# Side-chain swaps in a nanobody against a Kytococcus excisionase-family protein

Target, a DNA binding domain-containing protein of the excisionase family: MSTQIPTPSRDWLAPDAAAEHLNVSPRTLRRMVSEGRIPAYRLGPRLIRFDVADLDAALRPIPTVGGGAR

Starting nanobody, the binder: QVQLQESGGGLVQPGGSLRLSCAASGDISSIIAVGWYRQAPGHQRELVAVKFSGGTIEYTESVKGRFTISRDNARKMVYLQMNSLKPEDTAVYYCNAGVEPSSRTSDPLDNYWGQGTQVTVSS

The two are predicted to dock like this:
């Protein structure tokens, strides 16, 4: 049956866990959100959650080849 | 646009049960979270239960073990089974859906609400 093909799942983290995932302070996470670097998902009046895929995208590697302007 | 319609509220004695239903219609393919909130007179609207895409379910502490959120995708329904009801559960219950908009905005979710259904647990 076609229903056995897995749909990619989304994982969700509360703000404290999201900050820990990025290895940043909660203040830094709030700044990243305000700068538009990471979406924050609000459900209802006060529930804030983060999609792990968005957090992982914010952890882009820093180039170490060819960018040697020091 | 998403429309939500609650039903199943009513008057019940302490210790009784009710099942609330929420019918979703419109552009429901982008719903990534559904939830139930409640509001008693003089209080803020508070979370009762939420179910995210990916299967994560959360309950407020005062209802854990008594309430169960579930979803029937084929019927486009969200349910809240409420057991062992107490007078403090008396409130208007609202269905809520979080929808990813088709265009980018500063908020990645649009929130939609039903009109509410009254649950009264007589003391």
């Amino acid at each position: 049956m076609s229903t056995q093909i897995p749909t990619p799942s989304r994982d969700w983290l509360a703000p404290d866990a999201a900050a820990e995932h990025l290895n940043v302070s909660p203040r830094t996470l709030r700044r990243m959100v305000s700068e538009g670097r990471i979406p924050a998902y609000r459900l209802g009046p006060r529930l804030i959650r983060f999609d792990v895929a968005d957090l992982d995208a914010a952890l882009r590697p820093i180039p170490t080849v060819g960018g040697g302007a020091r | 646009q998403v429309q939500l319609q609650e039903s199943g509220g009513g008057l019940v004695q302490p210790g009784g049960s009710l099942r609330l239903s929420c019918a979703a219609s419109g552009d429901i393919s982008s719903i990534i979270a559904v939830g139930w909130y409640r509001q008693a007179p003089g209080h803020q609207r508070e979370l009762v239960a939420v179910k995210f895409s990916g299967g994560t379910i959360e309950y407020t502490e005062s209802v854990k073990g008594r309430f169960t959120i579930s979803r029937d995708n084929a019927r486009k329904m969200v349910y809240l089974q409420m057991n062992s009801l107490k007078p403090e559960d008396t409130a208007v219950y609202y269905c809520n859906a979080g929808v990813e908009p088709s265009s980018r905005t500063s908020d990645p979710l649009d929130n939609y609400w039903g009109q509410g259904t009254q649950v009264t647990v007589s003391s």

The target's site centres on strand residues Y41, R42, L43, L47 and R49. Around them lie loop residues, including R10, W12, P39, A40 and G44 to R46, and helix residues such as V33 and D54. The binder meets this surface with its three CDR loops and part of its framework.

All structures and binding effects here are computed predictions, not measurements. Numbering runs sequentially along each chain, without an antibody scheme. Each mutant is made from, and compared with, the best design so far.

## S106->T and P108->A

Q: Would S106->T with P108->A hurt the binder's grip on the target?

A: Yes, predicted binding weakens, and neither swap is kept. In CDR3, S106 has no steady contact, while P108 rests against target P39, A40 and Y41. Alanine offers less surface and more backbone freedom than proline, but the mutant has no reliable pose, so the cause stays open.

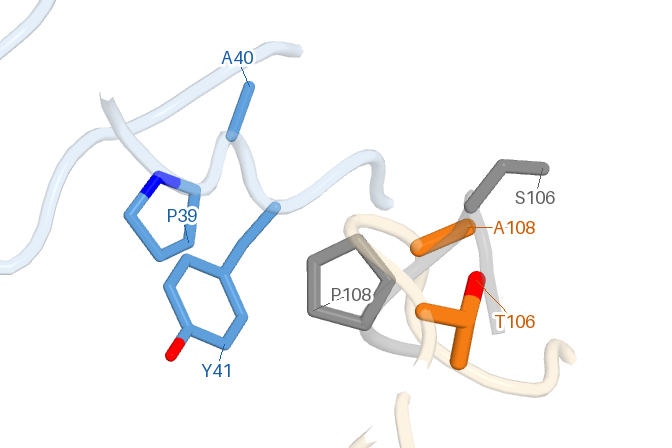
P108->A and S106->T near target P39, A40 and Y41, with old side chains gray, new ones orange and target residues blue. The close-ups each come from a single predicted structure, whose polar contacts are dashed; the text goes by what most predictions agree on, which may be fewer bonds.

## P108->V and N111->Y

Q: Do P108->V and N111->Y reduce how well the binder holds on?

A: Yes, the predicted hold is greatly reduced, and both are dropped. N111 in CDR3 hydrogen-bonds to the backbone of target R42 and G44 and touches L43. A bulky tyrosine probably cannot reproduce those bonds, though valine may contribute and the mutant cannot be placed with confidence.

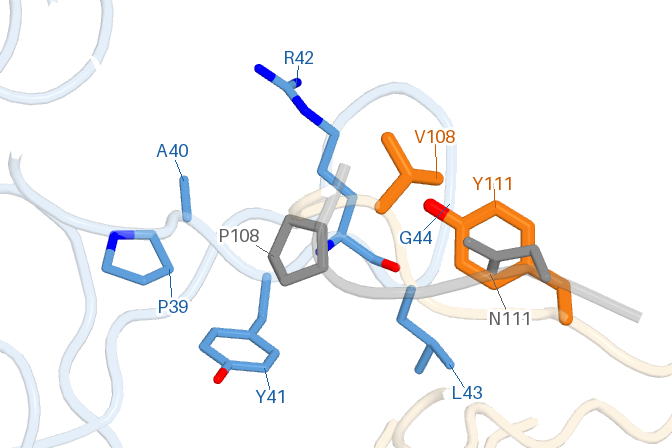
N111->Y and P108->V beside target P39 through G44.

## G54->S and G98->L

Q: With G54->S and G98->L, does the binder become less sticky?

A: Yes, it is predicted to be less sticky, so neither stays. G54 in CDR2 grazes target S9 and R10, and G98 in CDR3 grazes target L43. Side chains here might crowd the interface or strain the loops, but no dependable pose shows which swap matters.

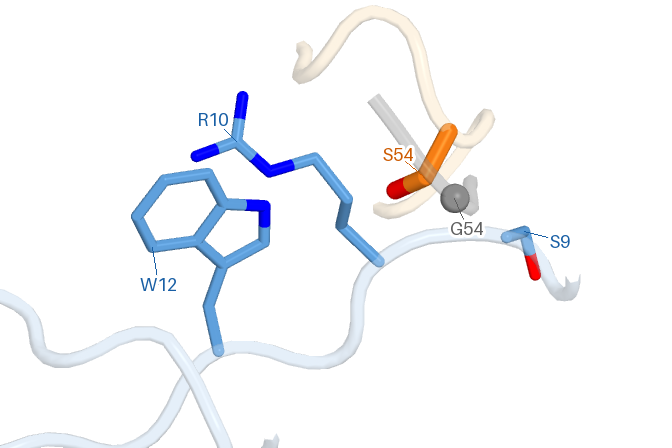
G54->S near target S9, R10 and W12.

## I32->Q and N111->I

Q: Would I32->Q with N111->I hurt the grip?

A: Yes, predicted binding is far weaker, and both are discarded. I32 in CDR1 lies against target W12 and Y41, rings that should suit a hydrocarbon better than a polar amide. Isoleucine at binder position 111 cannot make side-chain hydrogen bonds. Either change could be responsible, and the mutant's pose is uncertain.

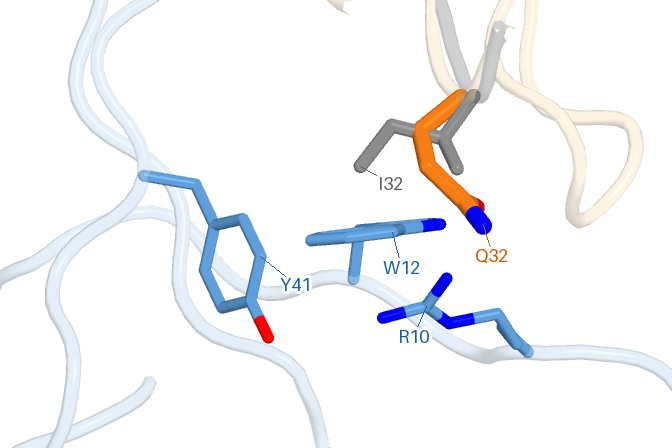
I32->Q, laid onto the earlier design's pose, near target R10, W12 and Y41.

## N96->T and S106->T

Q: Do N96->T and S106->T reduce the binder's hold?

A: No, the predicted hold becomes firmer, making this the best design so far. In CDR3, T96 touches target L43 as N96 does, and T106 now brushes target V33 and A40. Binder Y37 gains contact with target L43, and binder L47 with target L47. Meanwhile, binder A33 leaves target L43, and binder Q44 and R45 lose their hydrogen bonds to target R46. Threonine's methyl group may suit these nonpolar neighbours, but neither swap can take sole credit.

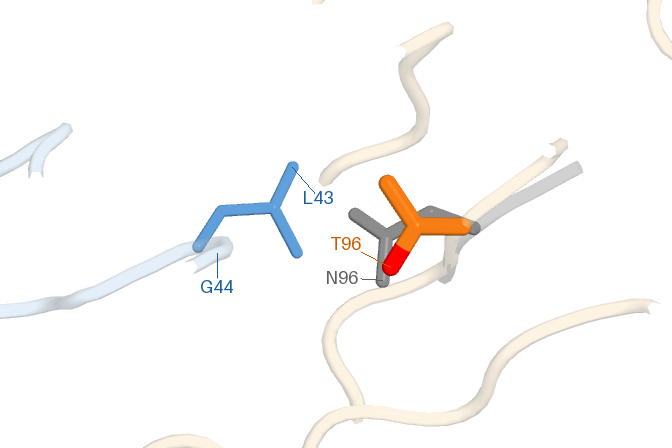
N96->T beside target L43 and G44.

## P108->A and D110->E

Q: With P108->A and D110->E, is the binder less sticky?

A: No, it is predicted to be about equally sticky, and the pair is not adopted. A108 gives up proline's contact with target P39 but stays against Y41 and forms a backbone-to-backbone hydrogen bond with A40, perhaps an even trade. Neither acid at CDR3 position 110 steadily touches the target.

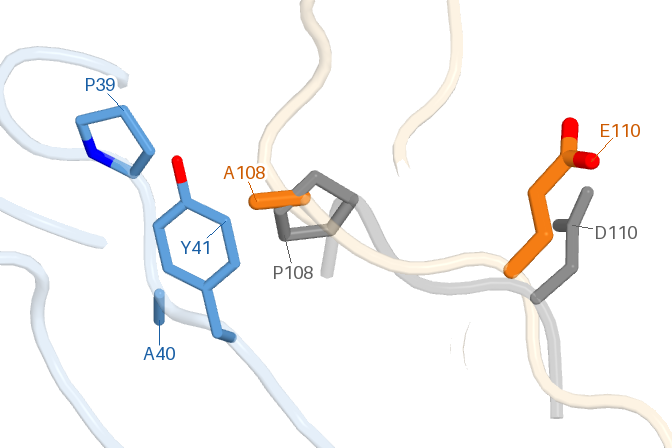
P108->A and D110->E, with target P39, A40 and Y41.

## F52->D and T56->M

Q: Would F52->D with T56->M hurt the grip?

A: Yes, predicted binding weakens sharply, and neither is kept. In CDR2, F52 nestles against target W12, L47 and R49, and T56 also touches W12. Aspartate could in principle pair with R49, but it replaces a broad ring with a small charge in largely nonpolar surroundings. That is a plausible cause, though no trustworthy pose emerges and methionine's part is unknown.

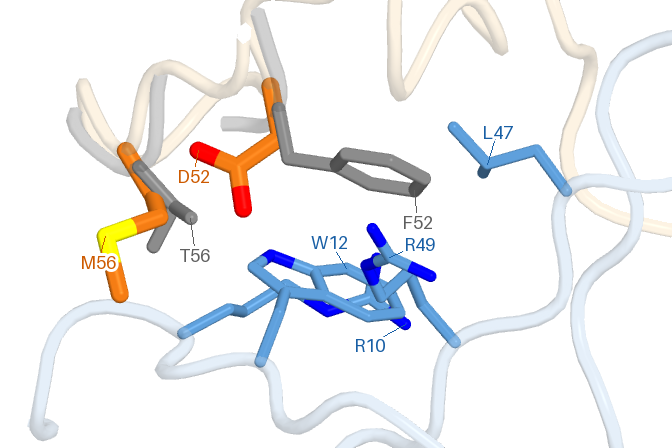
F52->D and T56->M, laid onto the earlier design's pose, near target R10, W12, L47 and R49.

## P108->A

Q: Does P108->A alone reduce the binder's hold?

A: No, the predicted hold is essentially unaffected, so proline stays. Where P108 meets target P39, A40 and Y41, alanine only skims A40, while binder E100 settles against Y41. The proline ring therefore seems dispensable in this design.

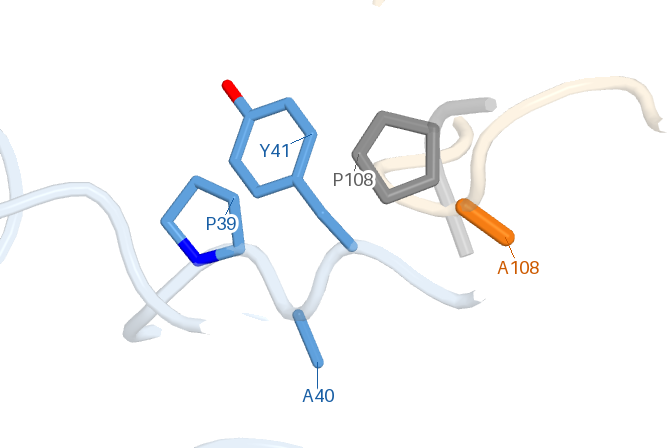
P108->A near target P39, A40 and Y41.

## D110->E

Q: With D110->E alone, does the binder become less sticky?

A: No, predicted stickiness is about the same, and the swap is left out. It lengthens the side chain and preserves the charge at a position with no lasting target contact before or after.

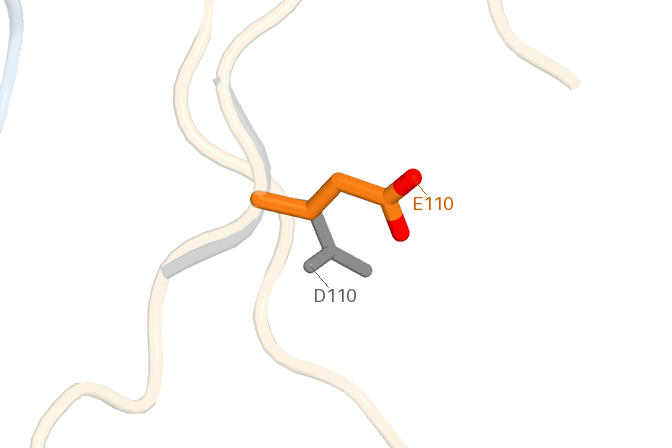
D110->E, with no target residue close enough to draw.

## P101->R

Q: Would P101->R hurt the grip?

A: No, it improves predicted binding and gives the new best design so far. Neither residue steadily touches the target, so the effect appears indirect. Elsewhere in CDR3, E100 comes to rest on target Y41, and T106 meets target G36 and forms a backbone-to-backbone hydrogen bond with A40, while P108 loses touch with A40. Removing proline's constraint may let the loop settle differently.

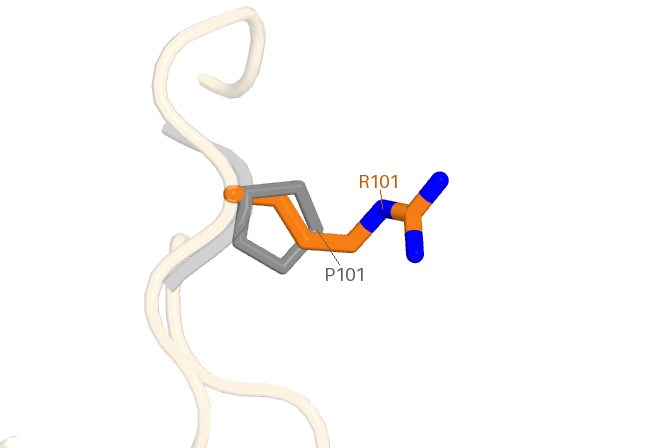
P101->R, with no target residue near enough to be shown.

## G98->I

Q: Does G98->I reduce the binder's hold?

A: Yes, the predicted hold is far weaker, and glycine stays. G98 only lightly touches target L43, and the mutant has no convincing pose. Together with the earlier mutant carrying leucine here, this suggests too little room for a large side chain, or a need for glycine's flexibility.

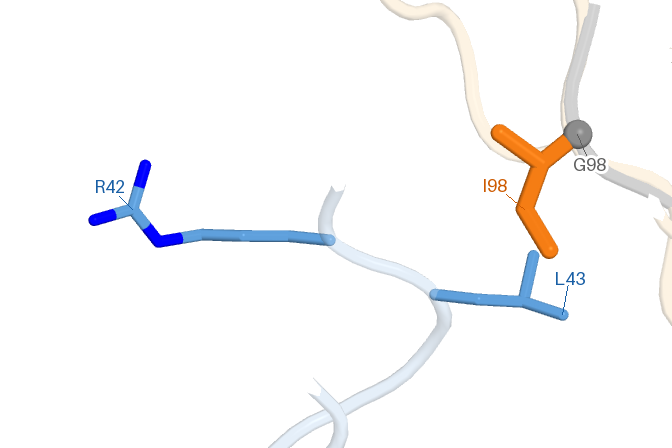
G98->I, laid onto the earlier design's pose, beside target R42 and L43.

## E100->A and T106->S

Q: With E100->A and T106->S, is the binder less sticky?

A: Yes, predicted stickiness falls, and both are dropped. E100 forms a salt bridge with target R10 and both hydrogen-bonds to and leans on Y41; alanine does none of this. S106 retains the backbone bond to target A40 but loses G36. Binder I32 also leaves target Y41, although binder W113 gains target P45. Losing the acid is the likelier cause, but the swaps are not separated.

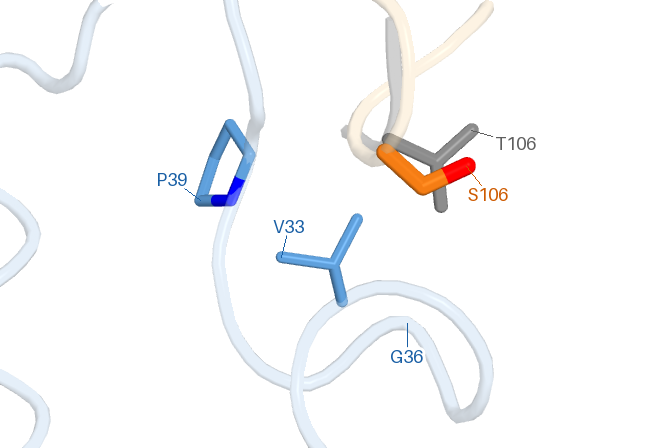
T106->S near target V33, G36 and P39.

## D107->E

Q: Would D107->E hurt the grip?

A: No, predicted binding holds roughly steady, and aspartate remains. D107 in CDR3 forms a salt bridge with target R42, whereas the longer glutamate finds no steady partner. That bridge seems to add little, as is common for charge pairs exposed to water.

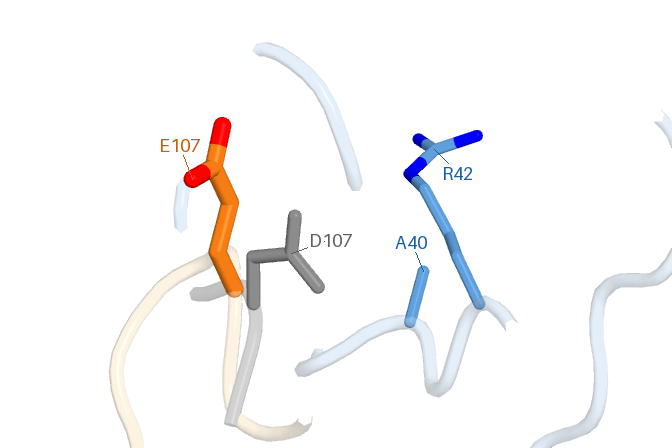
D107->E near target A40 and R42.

## F52->H and D107->L

Q: Do F52->H and D107->L reduce the binder's hold?

A: Yes, the predicted hold is reduced, so neither is kept. The smaller, more polar H52 still meets target W12 but loses L47 and R49. Binder L47 parts from target L47, and binder S53 loses its backbone hydrogen bond to target W12. L107 cannot bridge to target R42, but losing that bridge cost little with glutamate, which points toward histidine as the main cause.

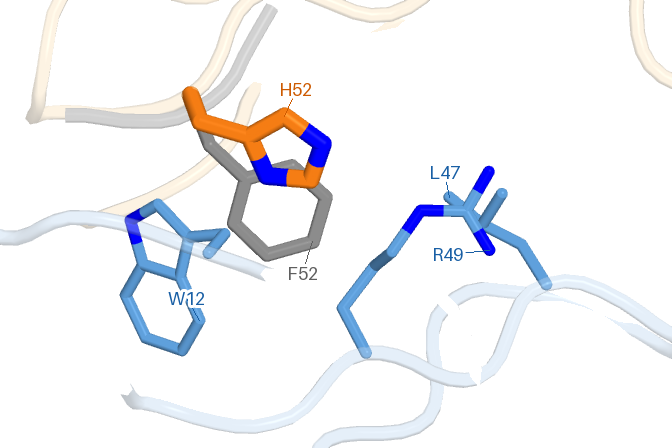
F52->H beside target W12, L47 and R49.

## N111->F

Q: With N111->F, does the binder become less sticky?

A: Yes, it is predicted to be less sticky, and asparagine stays. Phenylalanine lies against target L43 and G44 but loses the hydrogen bonds to the R42 and G44 backbone. Other contacts shuffle: binder F52 moves from target L47 to L43, and binder Q44 regains target R46, while binder Y37 and S53 lose contacts. As the tyrosine and isoleucine mutants also suggest, nonpolar bulk seems a poor substitute for this amide.

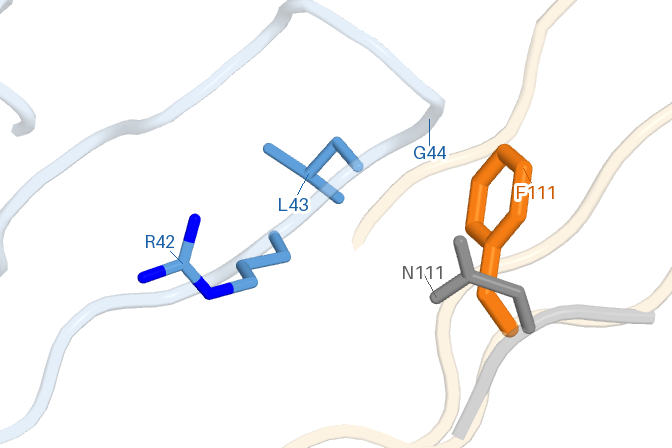
N111->F beside target R42, L43 and G44.

## I57->P and P108->A

Q: Would I57->P with P108->A hurt the grip?

A: No, predicted binding improves, and both are carried forward. CDR2 position 57 has no steady target contact with either residue. A108 leaves target P39, keeps Y41 and hydrogen-bonds backbone to backbone with A40, using an NH that proline lacks. Binder R104 gains a hydrogen bond to target Y41, while binder T106 loses target G36. Because P108->A was neutral alone in an earlier design, the gain may depend on P57 or R101; the contacts do not settle it.

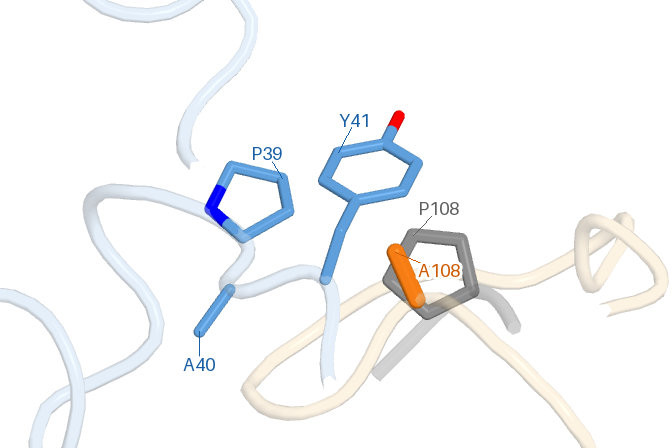
P108->A alongside target P39, A40 and Y41.

## What this target wants from a binder

The best design overall carries I57->P, N96->T, P101->R, S106->T and P108->A. It has a confidently modelled interface and is predicted to bind far better than the start.

Final sequence: QVQLQESGGGLVQPGGSLRLSCAASGDISSIIAVGWYRQAPGHQRELVAVKFSGGTPEYTESVKGRFTISRDNARKMVYLQMNSLKPEDTAVYYCTAGVERSSRTTDALDNYWGQGTQVTVSS

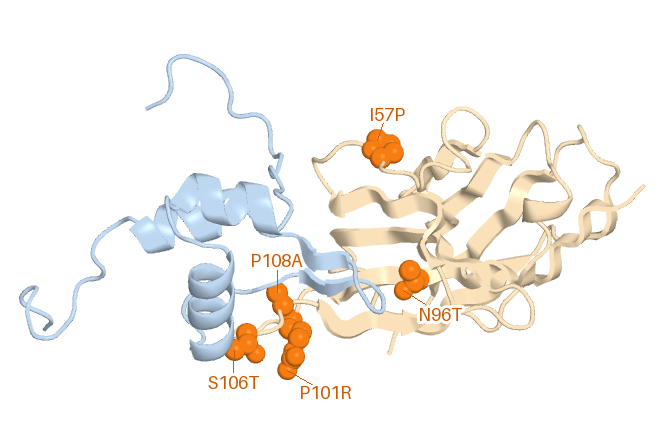
The whole final complex, with the target pale blue, the binder pale orange and side chains that differ from the start as orange spheres.

The predictions favor nonpolar cover for target W12, Y41 and L47, supplied by binder I32, V50, L109 and the ring of F52. Around target L43, they favor binder Y37 and a compact T96, glycine at 98, and an amide at 111 that bonds to the target's backbone.

At the edges, they favor keeping binder E100 against target R10 and Y41. Binder E58 and R104 also pair with target R49 and D54, though neither is tested, while the bridge from binder D107 to target R42 appears optional. The favored CDR3 has arginine in place of proline at 101, with T106 and A108 bonding through their backbones to target A40.

The predictions argue against bulk at binder positions 98 and 111 and, less firmly because those swaps come in pairs, against polar replacements for I32 or F52 and against removing the acid at 100.